The target is a type II toxin-antitoxin system RelE/ParE family toxin from Planctomycetia.

Target sequence: MKPARLHSLAQAEIVRAVAFYNDARAGLGDEFADEVEAAIARIERHPKAAPPDRNGYRKCVVGKRFPYAIFYYEYDAHVWVASVYHSSREPDAWTDRTPETGDSN

Starting binder: MSEEVDWELVEKALDAAERAAKRDPKAFEEFKRIIRKYLESGANISLEFEVLRWGARAGIPSSDVLFMLEFMERFKDDRGLAREIVEKILRL

Computed backbone of the complex, before any changes:
């Protein structure tokens, strides 16, 4: 099991998506947050379960109801979540994100 | 000592907490329960999601939620200072 850390922009993506879903229907943002947290827990237990893509990132689908994926990179001590990204949005908007200084291991 | 601390972040987190306490004191009591757990366990994904859900339910501005999350991550290894700041939050 390897603890995950979130890029600050990934945190912002989650916060904004939760607000979006709550505006669409009360409580839906909570359901989205639950699915994201569960997906992160799966990544922590099995960080190598998904193969890396051509950029070195690995992908974990959040859930069938939410068209989001978690894009992450495995480091020695941590899993680095670079993005929680809507799959219909501009691809690769997050691929230039690097670990934040001081926490990159 | 204080020279090594990001006092701007501390101020932003305290201001966010004060705004939440004034906005909805009942919802802020829920936040107090979460931040007390932070004193016991330090930062972890579960607590981050508790804050995130709390902020969404209480209508806390996204920027204030993010200041609180950044505080929790930044001070996860400075438990003495984290305790001092959290104790200020708990008195609001």
């Amino acid at each position: 099991m390897k603890p995950a850390r979130l890029h600050s922009l990934a945190q912002a993506e989650i916060v904004r998506a939760v607000a979006f879903y709550n505006d669409a229907r009360a409580g839906l943002g909570d359901e989205f947050a639950d699915e994201v947290e569960a997906a992160i827990a799966r990544i922590e237990r099995h960080p190598k379960a998904a193969p890396p893509d051509r950029n070195g990132y690995r992908k974990c689908v959040v859930g069938k109801r939410f068209p989001y994926a978690i894009f992450y990179y495995e480091y020695d001590a941590h899993v680095w979540v670079a993005s929680v990204y809507h799959s219909s949005r501009e691809p690769d908007a997050w691929t230039d994100r690097t670990p934040e200084t001081g926490d990159s291991n | 000592m204080s020279e090594e601390v990001d006092w701007e972040l501390v101020e932003k987190a305290l201001d966010a907490a004060e705004r939440a306490a004034k906005r909805d004191p009942k919802a802020f009591e829920e936040f107090k329960r979460i931040i007390r757990k932070y004193l016991e366990s330090g930062a972890n994904i579960s607590l981050e999601f508790e804050v995130l859900r709390w902020g969404a339910r209480a209508g806390i501005p996204s920027s204030d939620v993010l200041f609180m999350l950044e505080f929790m991550e930044r001070f996860k290894d400075d438990r003495g200072l984290a305790r001092e700041i959290v104790e200020k939050i708990l008195r609001l």

Nothing here was measured at the bench: every structure and every effect on binding comes from a prediction model.

The first variant of the binder is A17→L/S46→E/F49→M, and its predicted affinity is much lower. In the starting design, F49 on helix 3 lies against target I14, A33, V36, E37 and I40. Methionine loses I14 and I40, which suggests that a flexible chain covers this largely hydrophobic patch less well than a ring. E46 only grazes target E37, as serine did, and position 17 makes no lasting contact. With the changes made together, the blame is uncertain. The starting design remains the template.

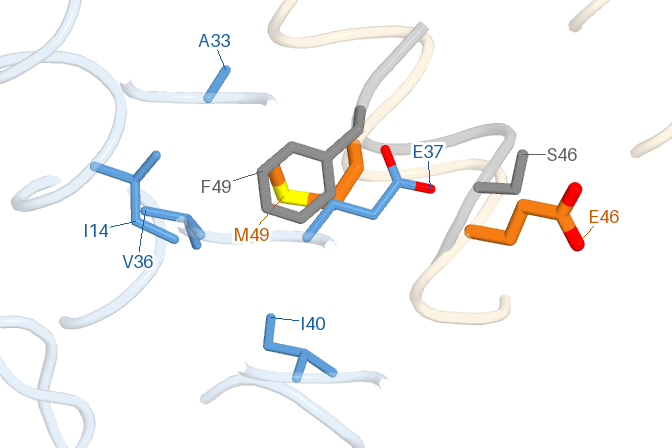
F49→M and S46→E beside target I14, A33, V36, E37 and I40, with old side chains gray, new ones orange and target residues blue. In every panel, a dashed line is a polar contact in that particular model; only those that persist from model to model count as bonds in the text.

With L66→A/E70→G, both on helix 4, the modelled interaction gets stronger. L66 rested on target Q11, A12 and V15, whereas alanine just brushes S8 and Q11. Position 70 has no stable contact before or after. Elsewhere, binder L52 gains target Q11 and binder A56 gains V18 and A19, although other contacts lapse. Helix 3 may be settling differently, but neither substitution can be credited alone. This variant becomes the template.

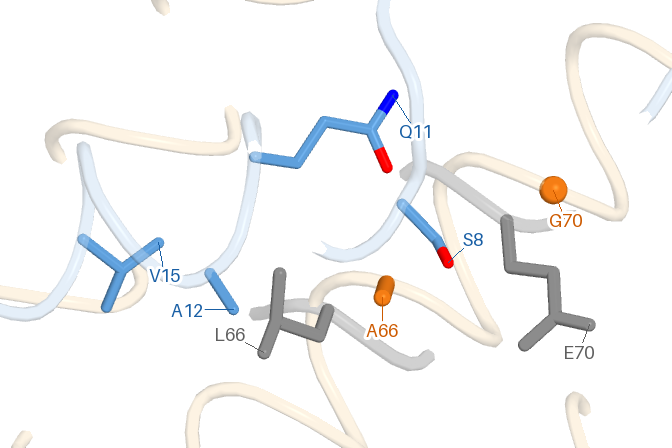
L66→A and E70→G, shown with target S8, Q11, A12 and V15.

F75→Y is computed to be favorable. It adds a hydroxyl to a ring on helix 4, but neither residue holds a contact with the target, so the interface does not explain the gain. Y75 is carried forward.

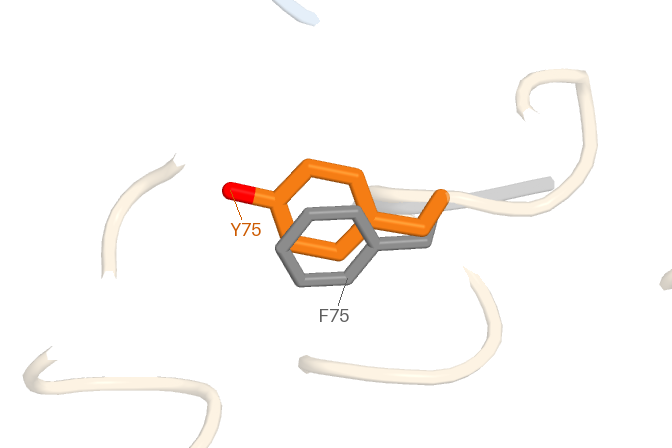
F75→Y, with no target residue near enough to draw.

For E48→Q/S62→D/M68→F, predicted affinity decreases sharply. On helix 3, E48 hydrogen-bonded to target Q11, while the glutamine only skims L6 and Q11. On helix 4, D62 turns serine's hydrogen bond with target R16 into a salt bridge but loses V15, as does binder V65. Position 68 stays off the interface, so any effect of phenylalanine is probably indirect. The new charge pair is not enough, and the template stands.

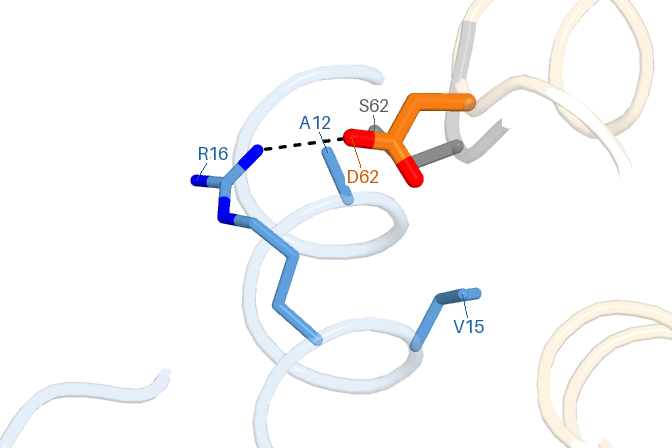
S62→D near target A12, V15 and R16.

A56→S/A66→L is inferior to the template by the score. A56, on helix 3, sat against the nonpolar target residues V15, V18 and A19; serine leaves them to hydrogen-bond with N22. The restored L66 regains target Q11, A12 and V15, but the binder shifts and its E48 loses the bond to Q11. A polar group may suit position 56 poorly, though this pair cannot establish that.

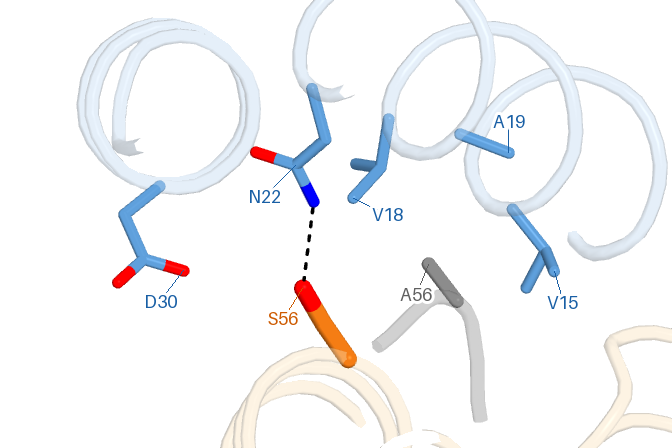
A56→S with target V15, V18, A19, N22 and D30.

When E48→Q is made alone, the modelled interaction gets weaker. Glutamine keeps the hydrogen bond to target Q11 and removes a negative charge. The contacts offer no explanation for the loss, and the template keeps E48.

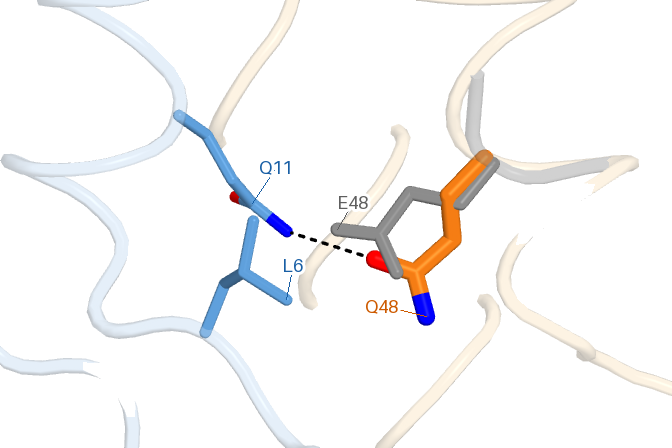
E48→Q beside target L6 and Q11.

Predicted affinity is lower for E48→Q/A56→S/S62→D. Q48 holds its bond to target Q11, and S56 again trades the nonpolar patch for N22. This time D62 retains V15 while losing A12 and R16, with no salt bridge. Binder I45 gains target A4 and L6, but binder L52 and L69 both let go of Q11. No single cause stands out, and the template is unchanged.

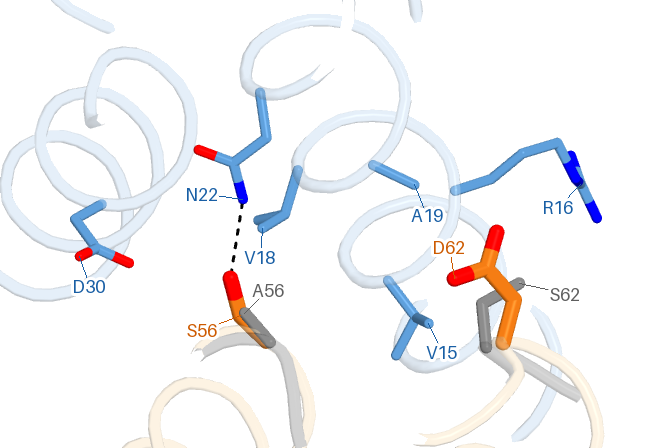
S62→D and A56→S near target V15, R16, V18, A19, N22 and D30, with the old binder overlaid on the new pose.

Next comes E48→Q/S62→D/A66→L, for which predicted affinity increases. Q48 bonds to target Q11, D62 touches V15, and L66 spans Q11, A12 and V15, where alanine reached just S8. Binder I45 picks up target A4 and L6, and binder L52 exchanges Q11 for V18, while A56 loosens its hold. Each substitution has already appeared in a losing variant, so their value seems to depend on context, perhaps on having leucine at 66 without serine at 56. All three enter the template.

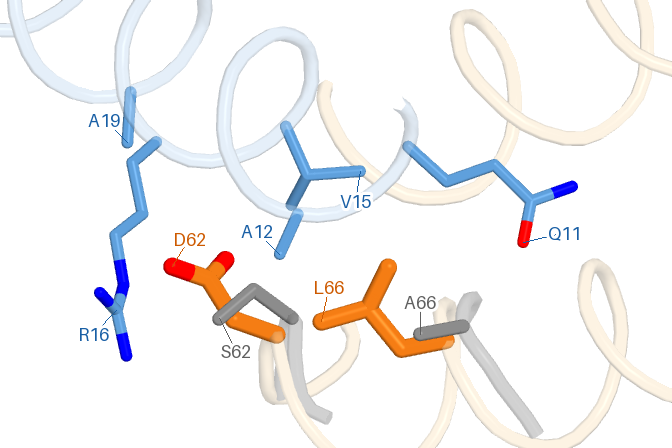
S62→D and A66→L near target Q11, A12, V15, R16 and A19, with the old binder superimposed on the new pose.

E3→D/F49→A/L69→Y is computed to be strongly unfavorable. The model cannot place this binder with confidence, so there are no new contacts to read. In the template, loop residue E3 is off the interface, the backbone of L69 on helix 4 bonds to target Q11, and F49 covers the patch around I14 and I40. Stripping away that ring is a plausible cause, though a bulky tyrosine at 69 could also contribute.

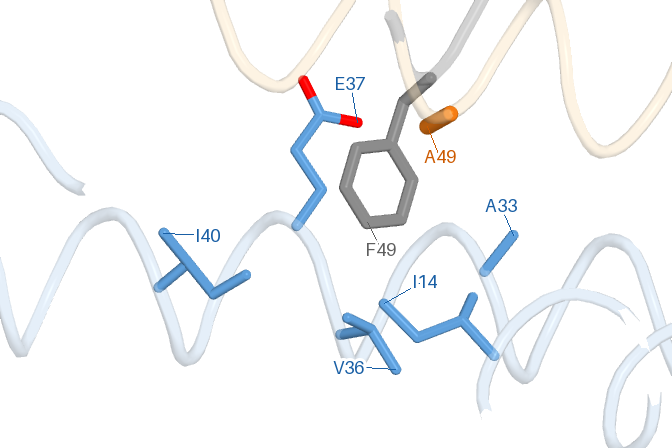
F49→A facing target I14, A33, V36, E37 and I40.

The modelled interaction gets much weaker with S46→D/D62→Y. Aspartate at 46, on helix 3, puts a negative charge close to target E37, where repulsion is likely. Y62 keeps target V15 and adds A19, yet binder Q48 loses its bond to Q11 and binder R53 no longer leans on D30 and A33. Extra contact at one position can come with losses at others. The template stays.

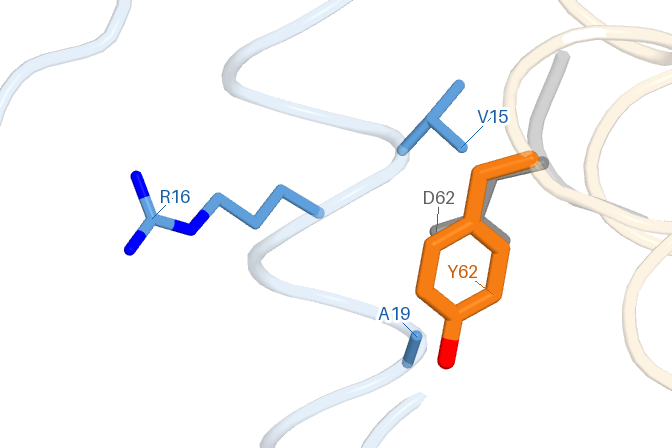
D62→Y with target V15, R16 and A19.

L66→N/E73→Q lowers predicted affinity. Of leucine's partners on the target, the polar asparagine keeps only A12. E73, on helix 4, lay along target R5, forming a salt bridge and a backbone hydrogen bond; neutral glutamine bonds to D103 instead. The bonds from binder Q48 and L69 to target Q11 also disappear. Losing either the hydrophobic cover or the charge pair could account for the decline.

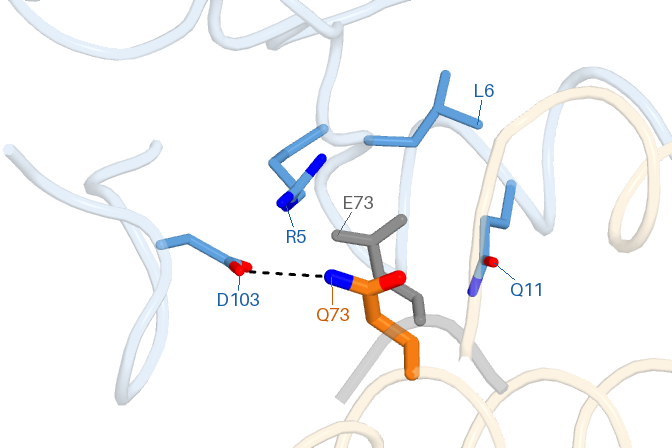
E73→Q among target R5, L6, Q11 and D103.

By the score, F49→A/L69→V is far inferior, and again no reliable binding arrangement emerges. Position 69 now receives a small side chain rather than a large one, with the same result. That points toward the shared loss of F49 and its contacts around target I14 and I40, although L69 is replaced in both variants and may matter too.

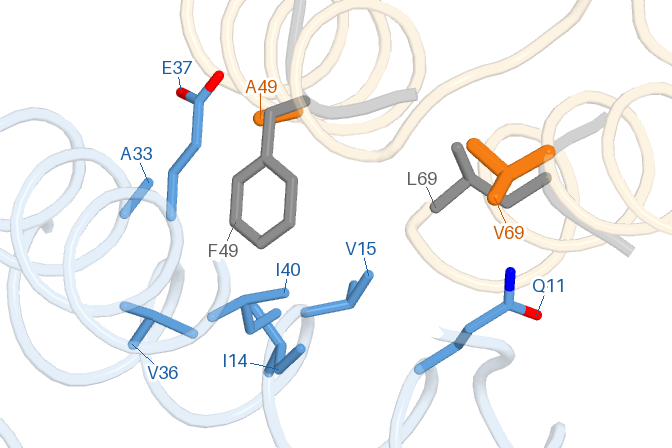
F49→A and L69→V, with the variant laid onto the template's pose beside target Q11, I14, V15, A33, V36, E37 and I40.

Predicted affinity falls steeply for E3→S/D62→L/L66→H. Position 3 remains out of contact, and L62 adds target A12 to V15. Histidine, however, leaves leucine's site on Q11, A12 and V15 for target S8, hydrogen-bonding to its backbone. Binder L69 also loses its bond to Q11. As with asparagine, a polar residue seems a poor replacement for L66, though neither is tested alone.

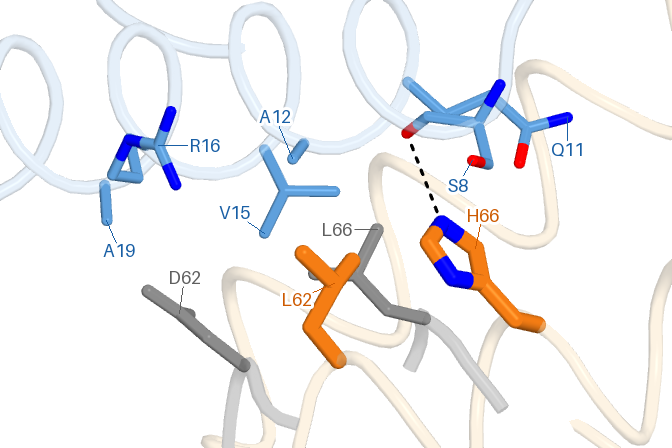
L66→H and D62→L near target S8, Q11, A12, V15, R16 and A19.

E3→A/D62→E/E73→F gives a far weaker modelled interaction. A3 has no lasting contact, and the longer E62 reaches target R16 and A19 as well as V15, without forming a salt bridge. F73 abandons target R5 and only grazes Q11, which binder L66 no longer touches. Both variants that remove the acid at 73 fare worse, consistent with a useful pairing to R5. The template is retained.

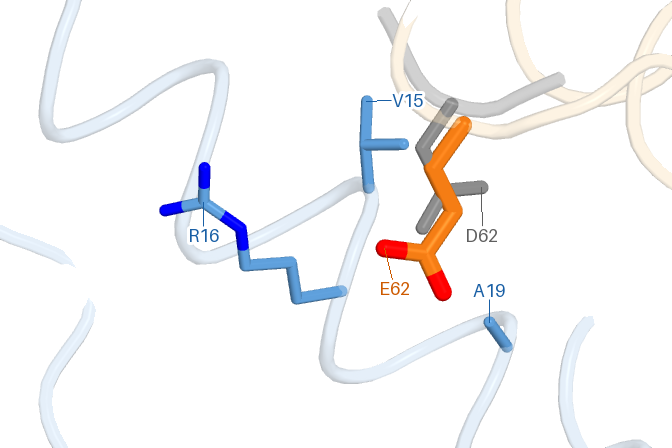
D62→E alongside target V15, R16 and A19.

A56→L leaves predicted affinity essentially unchanged. In this template, alanine makes only glancing contact with target V18 and N22. Leucine rests properly on V18, while binder R53 loses some contact with target D30. There appears to be room for a larger nonpolar group but no net reward, so A56 stays.

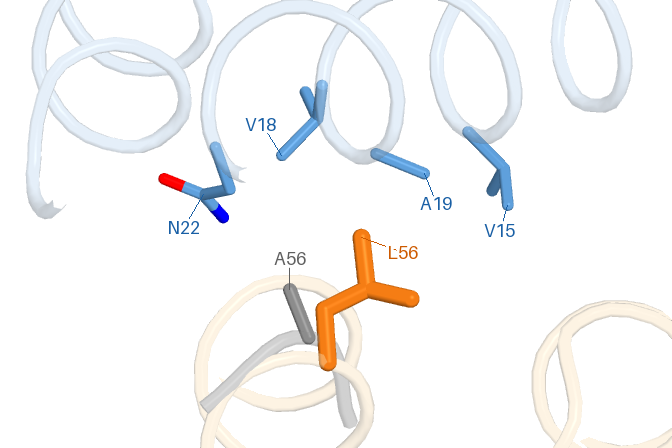
A56→L next to target V15, V18, A19 and N22.

Q48→F/F49→W/D62→N is about level with the template by the score. F48 exchanges the hydrogen bond to target Q11 for contact with L6, Q11 and I14. W49 keeps phenylalanine's partners except I40, and N62 still touches V15. Another aromatic ring thus seems tolerable at 49, although gains and losses among these substitutions could be cancelling. The variant is not adopted.

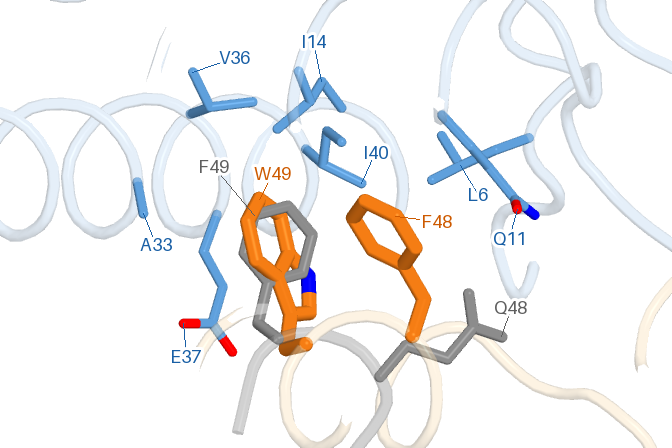
F49→W and Q48→F against target L6, Q11, I14, A33, V36, E37 and I40.

S46→K/D62→V is computed to be unfavorable. Lysine might be expected to pair with target E37, but it only brushes that residue, as serine did. V62 keeps the contact with target V15. Farther along helix 4, binder L69 and E73 lose their backbone hydrogen bonds to target Q11 and R5, which may explain more than the contacts at the substituted positions.

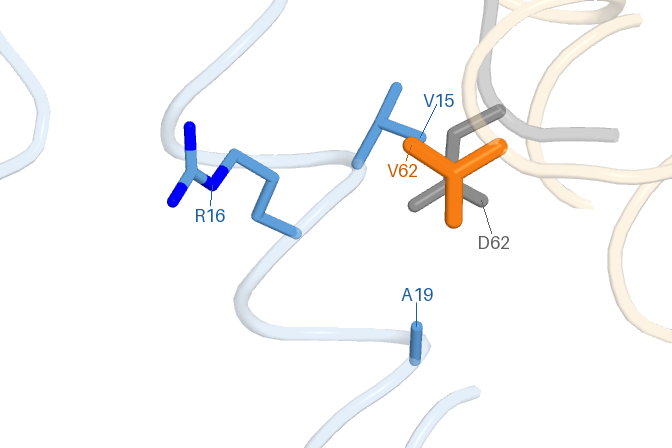
D62→V beside target V15, R16 and A19.

The best design overall is therefore the template established by E48→Q/S62→D/A66→L. It differs from the start by E48→Q/S62→D/E70→G/F75→Y, since position 66 has returned to leucine. Its interface is modelled with confidence, and its predicted affinity is much higher than that of the starting binder.

Final binder: MSEEVDWELVEKALDAAERAAKRDPKAFEEFKRIIRKYLESGANISLQFEVLRWGARAGIPDSDVLFMLGFMERYKDDRGLAREIVEKILRL

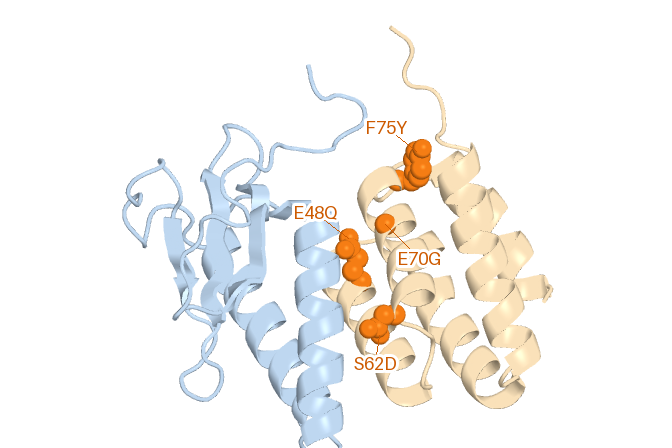
The final complex, with the target pale blue, the binder pale orange and side chains that differ from the start as orange spheres.

Against this target, the predictions favor a hydrophobic center on binder helix 3: an aromatic residue at 49 over target I14, A33, V36, E37 and I40, flanked by I45 on A4, L6 and I40 and by L52 on I14, V15 and V18. Binder R53 and R57 supply positive charge to target D30, D34 and E37, although none of these supporting residues was varied. On helix 4, the predictions favor an acid at 73 for target R5 and, alongside Q48 and D62, leucine at 66 over Q11, A12 and V15. Binder Q48 and the backbone of L69 hydrogen-bond to Q11. G70 and Y75 accompany predicted gains without steady target contact.

The modelled results argue against giving up the ring at 49, placing an acid at 46 near target E37, putting polar residues at 56 or 66, or removing the charge at 73. Larger side chains at 62 can add contacts but appear in no improved variant. Most of these warnings rest on combined substitutions, so each is best treated as an inference to check in the design at hand.